Side-chain variants of a nanobody against an SGNH/GDSL hydrolase

The starting design was a 120-residue nanobody that lay across loops and helices of its target, an SGNH/GDSL hydrolase family protein from Chitinophagales. All structures and binding effects described here were computed, and none was tested by experiment.

Target: MIRLPLIICLGLSIFHQAFSQNMQKKNYTYLALGDSYTIGESLPLQDNFPNQTVQLLKDAGFYVEQPTIVAKTGWTGEELQWGIGNRVQQKAQYDIVSLLIGVNNQYRGGDLEEYAKQFEELVQKAVQFAGNKATHVYVLSIPDWGATPYAEGKDRATIAKEIDGFNQVNKTLSEKWKVNYINITPGSRQVAVDQSLIAADGLHPSAKEYKRWAEKLATAIQQQFH

Starting nanobody: QGQLVESGGGLVQPGGSLRLSCADAGSIIGLYIMGWYRQAPGKERELVARILPSGDTNYADFVKGRFTISRDNAKSTLYLQMNSLKPEDTAMYYCAKVEHREGFSSKVYWGQGTRVTVSA

Folding the sequences together gives this model.
């Protein structure tokens, strides 16, 4: 009797709807804003933290596109603002936005109050690119380059204090704008006792250290996007 | 000139010794951060030892006092003395020299590598 095939077809249809809803996958987009710590100076692109973050998300079952990276070695907050203006369409939107900036302002002896204005504008722009969803923006703290071999002969204590000052600005403004703050700075100081955490240039993170940043970032993103 | 040339690799029995050399003719190598790295098949390249312009040295944990990095500035040559070699030390060994530039820019120069095989 044809009634049995009809019952099976209805059951399969219900199963397909439930399976389709459970297997509905979003292609997530990711904009990474920064400097040498974002581009991954002295490393292949696949080893930088934005690309490692995407790989960790893929391994966790997310469909994530290759990250859009707007970053250049040596950029201050102001130079990143210009880079964004030149490289990202004003109406562009992304599911995930990360921001890691400020080391070059500290390195050049930049004024902290002027930096705070630059960083606040960058956070506001990052929220705009996240479709006005502040919880989709992730600020990473500035690593302490004073702990690296590169800082030999420099005043490591002053560098650490200044990095902490810039990070206090970034943290305060991240909280003001309700974006996520990922603190990688204490871990970055472990390079003083574990040289595997620094790249061959003796200054920038190794692929191993970037993986630690990417793990924190991917965990926070997964908690946001389930 | 300006090219790092490693030598001194080879086949050695467990417990044996090798001395690796890295020549950088015409360079004042004492001005640079330099190091030895290794890469076993199917593994990532990893730090073995680093020497700073001051002469201060850093070693990977797995070295455990078995290897010594040194340099001869007059000969523009970096060395790695490897003692008490183990099968897990089998790898291609690379020399690195770091040139730092303004704005946290850097260039790492690599040699072509020298193979170390510890017989098993």
């Amino acid at each position: 009797m044809i009634r049995l095939p009809l019952i099976i077809c209805l059951g399969l249809s219900i199963f397909h709807q439930a399976f389709s809803q459970n297997m509905q996958k979003k292609n997530y987009t990711y904009l990474a804003l920064g400097d040498s710590y974002t581009i991954g100076e002295s490393l292949p692109l696949q080893d930088n933290f934005p690309n490692q973050t995407v790989q960790l998300l893929k391994d966790a079952g997310f469909y994530v596109e290759q990250p859009t990276i707007v970053a250049k070695t040596g950029w201050t907050g102001e130079e990143l603002q210009w880079g964004i203006g030149n490289r990202v369409q004003q109406k562009a939107q992304y599911d995930i936005v990360s921001l890691l900036i400020g080391v070059n302002n500290q390195y050049r002896g930049g004024d902290l109050e002027e930096y705070a204005k630059q960083f606040e504008e960058l956070v506001q722009k990052a929220v705009q690119f996240a479709g006005n969803k502040a919880t989709h923006v992730y600020v990473l703290s500035i690593p302490d380059w004073g702990a690296t071999p590169y800082a030999e002969g420099k005043d490591r204590a002053t560098i650490a204090k200044e990095i902490d000052g810039f990070n206090q600005v970034n943290k305060t403004l991240s909280e003001k704008w309700k974006v996520n703050y990922i603190n990688i700075t204490p871990g970055s100081r472990q390079v003083a006792v574990d040289q595997s955490l620094i790249a061959a240039d003796g200054l920038h993170p190794s692929a191993k250290e970037y993986k630690r940043w990417a793990e924190k970032l991917a965990t926070a993103i997964q908690q946001q996007f389930h | 000139q300006g090219q790092l040339v490693e030598s001194g690799g080879g086949l050695v029995q467990p417990g044996g010794s090798l001395r690796l050399s890295c020549a950088d003719a015409g360079s004042i190598i004492g001005l640079y951060i330099m190091g030895w790295y290794r890469q076993a098949p199917g593994k990532e390249r990893e730090l073995v030892a680093r020497i700073l312009p001051s002469g201060d040295t850093n070693y990977a944990d797995f070295v455990k006092g078995r290897f010594t990095i040194s340099r001869d500035n007059a000969k523009s040559t970096l060395y790695l003395q490897m003692n008490s070699l183990k099968p897990e030390d089998t790898a291609m060994y690379y020399c690195a020299k770091v040139e730092h530039r303004e704005g946290f820019s850097s260039k790492v120069y690599w040699g072509q590598g020298t193979r170390v095989t510890v017989s098993a």

Residues are numbered sequentially along each chain, not by an antibody scheme. In the binder's CDR3, F104 sat among target V103, Y107, W145 and L203, while binder V98, H100, S106 and V108 gathered around target D201. CDR2 faced target P149, E152 and Q195. From the framework, Y37 and W110 rested on target A200, and L47 on target Q195. Each mutant was compared with the baseline, the best design up to that point.

P53->Y/S106->Y left the nanobody a far weaker predicted binder. Binder P53 had only grazed target E152, whereas S106 had hydrogen-bonded to target D201 and, through its backbone, to target E41. The mutant could not be placed reliably on the target. Replacing a small, bonded serine with a ring was a plausible cause, but this pair did not separate the two mutations.

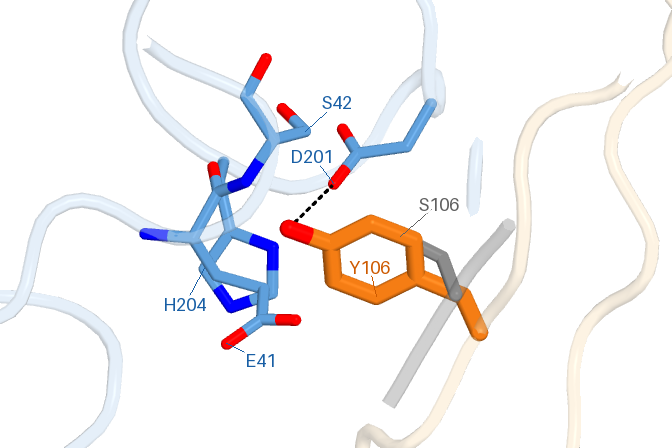
Binder S106->Y near target E41, S42, D201 and H204, with the old side chain gray, the new one orange and target residues blue. These views use one predicted model apiece and draw its polar contacts as dashes; the text goes by what most predictions agree on, which may be fewer bonds.

The F104->Y/V108->L mutant was predicted to bind far less strongly, and its position on the target was uncertain. Tyrosine added a hydroxyl to a ring in largely hydrophobic surroundings, and leucine enlarged a side chain already touching target A200 and D201. Either a buried polar group or crowding might have been responsible.

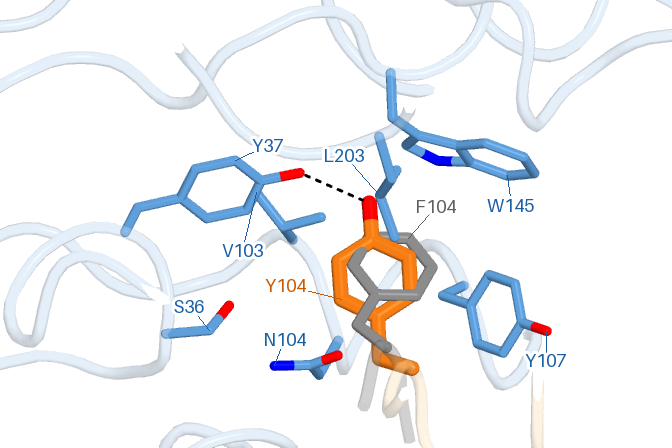
Binder F104->Y among target V103, Y107, W145 and L203.

Once P53->Y/H100->L was introduced, the nanobody became a weaker binder in the model. Binder Y53, like the proline, hardly reached target E152. Binder L100 still lay against target Y150 but lost histidine's hydrogen bond to the backbone of target D201. A leucine side chain cannot supply that bond, which may explain the decline, although the tyrosine could have contributed.

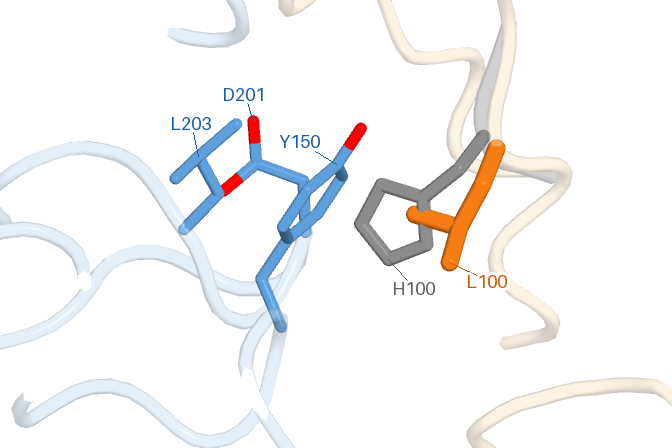
Binder H100->L beside target Y150, D201 and L203.

Per the model, F104->M/S106->D greatly lowered affinity for the target, and no dependable binding arrangement emerged. Methionine replaced the flat ring in the hydrophobic patch with a flexible chain, while aspartate put a negative charge where serine had bonded to the acidic target D201. Poorer packing, repulsion or both could have been at work.

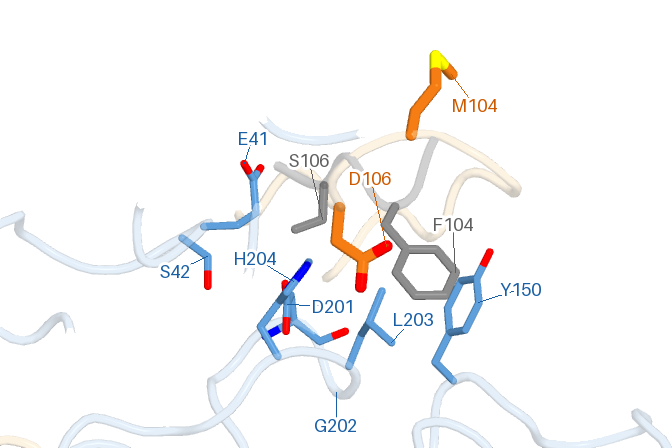
Binder F104->M/S106->D laid onto the baseline pose, near target E41, Y150, D201 and L203.

Predicted binding deteriorated after L52->Y. This CDR2 tyrosine touched target P149 and E152 just as leucine had, but binder R50 lost its contact with P149, and binder H100 and G103 lost their hydrogen bonds to the backbones of target D201 and G74. The larger side chain seemed to have shifted the nanobody enough to disturb CDR3.

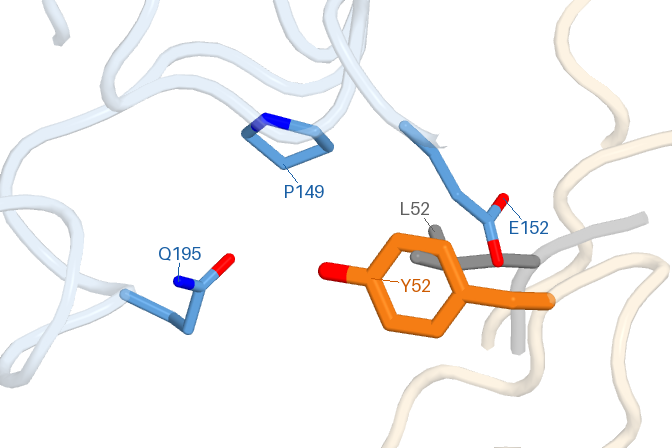
Binder L52->Y beside target P149, E152 and Q195.

Carrying N58->Y/S105->E, the nanobody was expected to attach more firmly, and this mutant became the baseline. Binder Y58 rested on target Q195 as asparagine had, and position 105 still only brushed target E41 and T73. The broad ring may have covered Q195 better, but the partners were unchanged and neither mutation was tested alone.

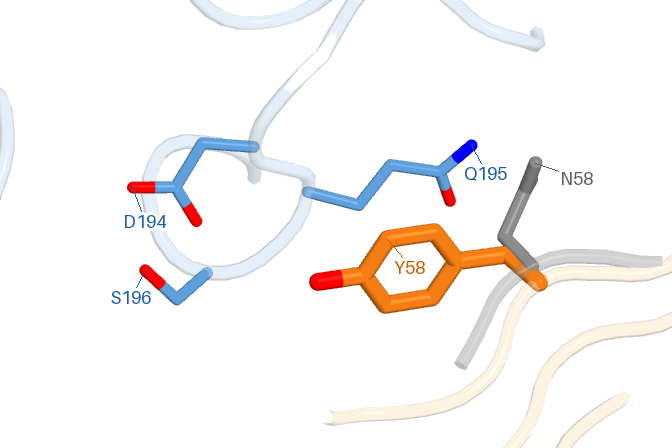
Binder N58->Y beside target D194, Q195 and S196.

V98->A left the nanobody a stronger predicted binder and was carried forward. Alanine kept valine's contact with target D201, and binder R50 gained packing against target Q195. Trimming this side chain at the base of CDR3 may have let the surfaces settle closer together.

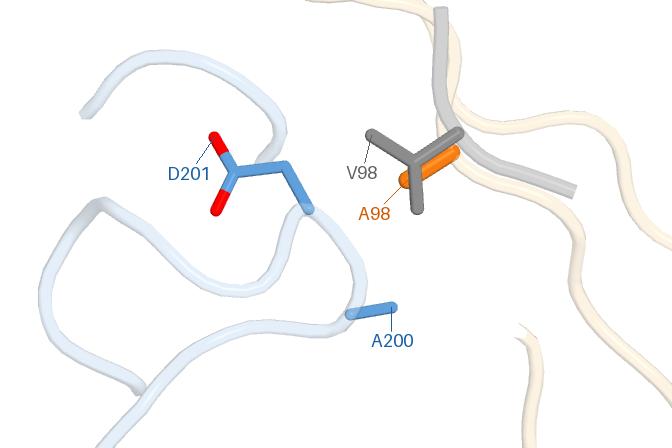
Binder V98->A beside target A200 and D201.

The L52->T/Y58->I mutant probably bound far less strongly, according to the model, which found no convincing placement for it. In the baseline, binder L52 had covered target P149 and E152, and binder Y58 had covered target D194 and Q195. Both replacements were smaller and branched near the backbone, so they may have fallen short of these surfaces.

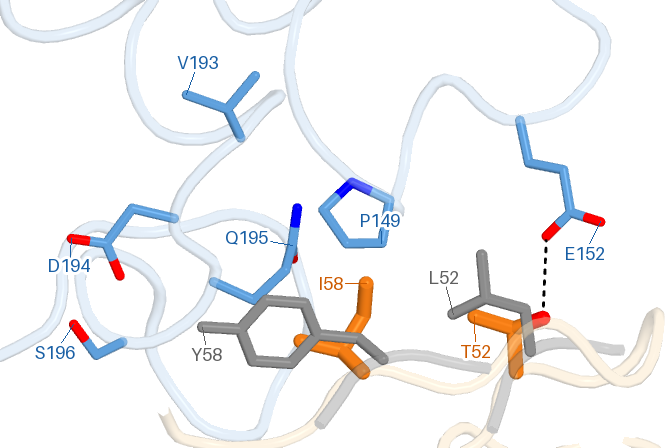
Binder L52->T/Y58->I near target P149, E152, D194 and Q195.

Once L52->F was introduced, the nanobody became a weaker predicted binder. Phenylalanine kept leucine's contacts with target P149 and E152 and also reached target Q195, but binder R50 lost its own packing there. As with tyrosine, a ring at position 52 appeared to come at the expense of other residues' contacts.

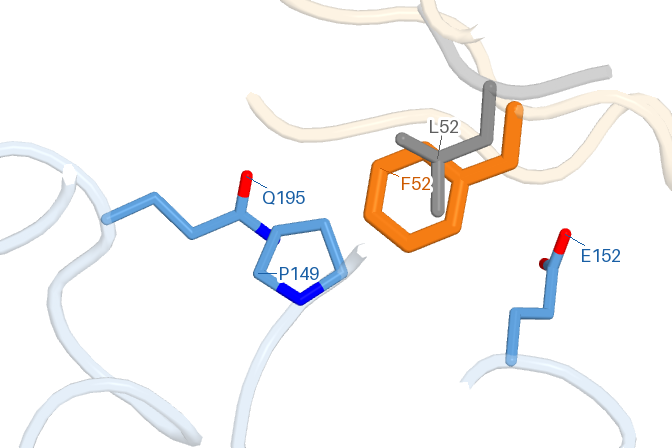
Binder L52->F beside target P149, E152 and Q195.

Per the model, S106->Y on its own sharply lowered affinity. The ring lay against target Y150, D201 and L203, but serine's hydrogen bonds to target E41 and D201 disappeared, as did the bond from binder H100 to the D201 backbone. Extra packing apparently could not replace this polar network. The same mutation might therefore have sufficed to explain the earlier P53->Y/S106->Y result.

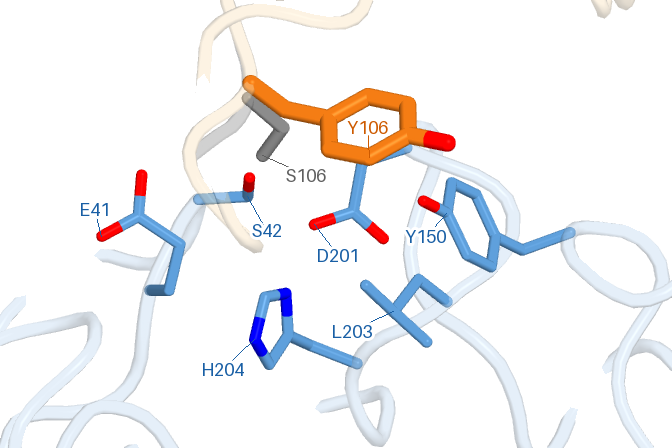
Binder S106->Y among target E41, Y150, D201 and L203.

Computed binding deteriorated after H100->W. Tryptophan preserved both the contact with target Y150 and the hydrogen bond to the backbone of target D201, and it added packing against D201. The contacts did not explain the decline.

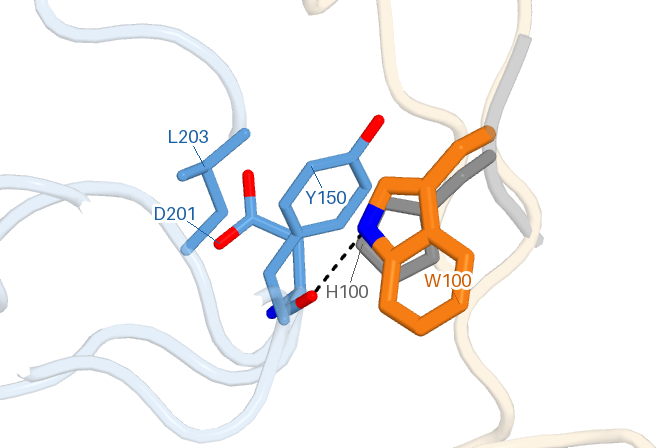
Binder H100->W beside target Y150, D201 and L203.

Carrying P53->S, the nanobody was predicted to attach about as firmly as before, so the baseline kept its proline. Serine formed a hydrogen bond to target E152, which proline had scarcely touched. Competition from water, or the loss of proline's rigidity, may have offset the new bond.

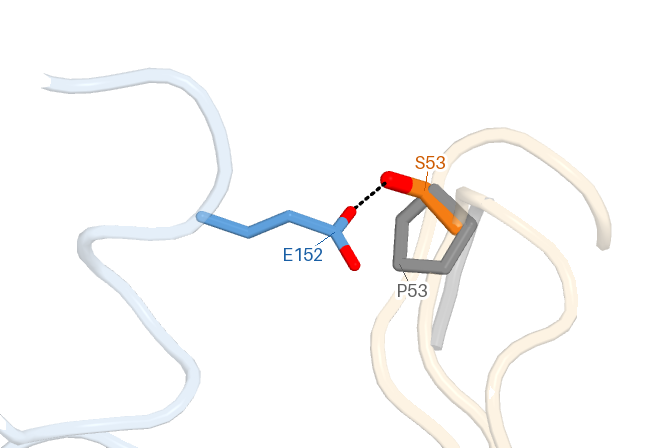
Binder P53->S beside target E152.

D56->S/K107->T left the nanobody a stronger binder in the model, and both mutations joined the baseline. Binder D56 had held a negative charge close to target E152. Serine removed that charge and hydrogen-bonded to the glutamate, although binder S54 lost its backbone bond to the same residue. Position 107 made no consistent target contact before or after. Relief of repulsion was thus the likelier explanation, though the serine was never tested alone.

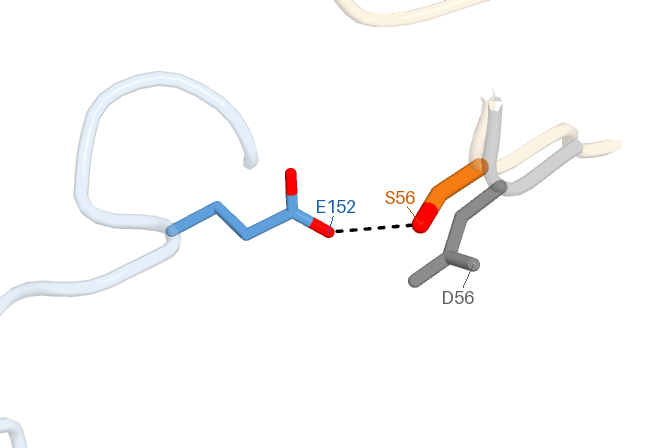
Binder D56->S beside target E152.

The F104->L/V108->A mutant was predicted to bind far less strongly and had no well-defined position on the target. In the baseline, binder F104 had touched target V103, Y107, W145, Y150 and L203, and binder V108 had touched target A200 and D201. Shrinking both side chains probably left gaps in this packing, but the share of each was unknown.

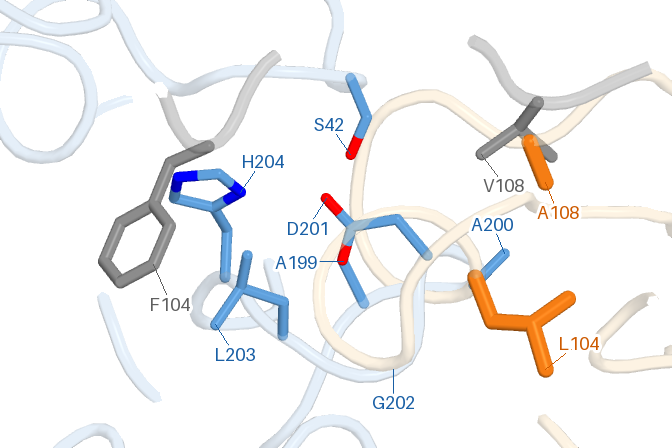
Binder F104->L/V108->A laid onto the baseline pose, near target A200, D201 and L203.

Once S56->R/V108->G was introduced, the nanobody became a far weaker predicted binder and could not be positioned with confidence. Arginine might in principle have paired with target E152, but it was much longer than the serine bonded there. Glycine removed the side chain that had met target A200 and D201 and may have loosened CDR3. Either change could have been responsible.

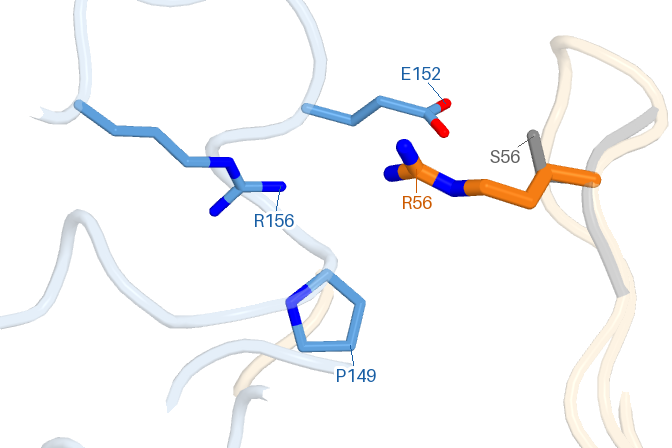
Binder S56->R in the mutant laid onto the baseline pose, near target P149, E152 and R156.

The best design of the series carried D56->S/N58->Y/V98->A/S105->E/K107->T. Its predicted binding was far better than that of the start, and its interface was modeled with confidence.

Final nanobody: QGQLVESGGGLVQPGGSLRLSCADAGSIIGLYIMGWYRQAPGKERELVARILPSGSTYYADFVKGRFTISRDNAKSTLYLQMNSLKPEDTAMYYCAKAEHREGFESTVYWGQGTRVTVSA

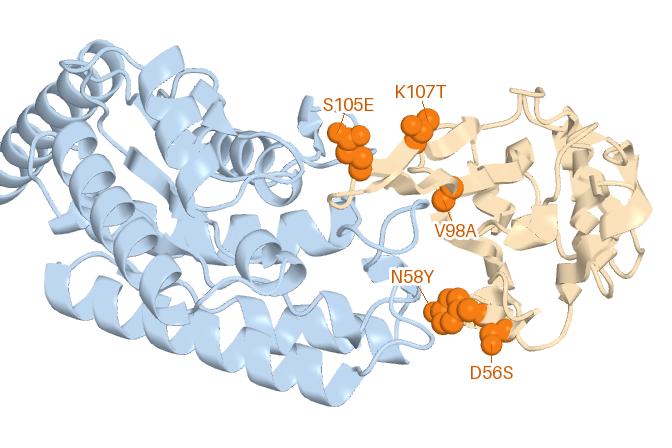
The whole final complex, with the target pale blue, the binder pale orange and the side chains that differ from the start as orange spheres.

In CDR3, the predictions favored phenylalanine at binder position 104, facing the hydrophobic patch around target W145 and L203. Around target D201 they favored a small alanine at 98, hydrogen-bonding histidine at 100 and serine at 106, and valine at 108, with framework Y37 and W110 resting on target A200. Every mutant altered at 104 or 108 fared far worse, although each carried a second mutation.

In CDR2, they favored leucine at 52 against target P149, a small neutral hydrogen-bond donor at 56 facing target E152, and tyrosine at 58 over target Q195, the last two on the evidence of paired mutations. They argued against aromatic rings at binder 52 and 106, tryptophan at 100 and, more tentatively, acidic side chains close to target E152 or D201. Added contacts alone did not reliably raise predicted affinity, particularly when they displaced the hydrogen bonds around D201.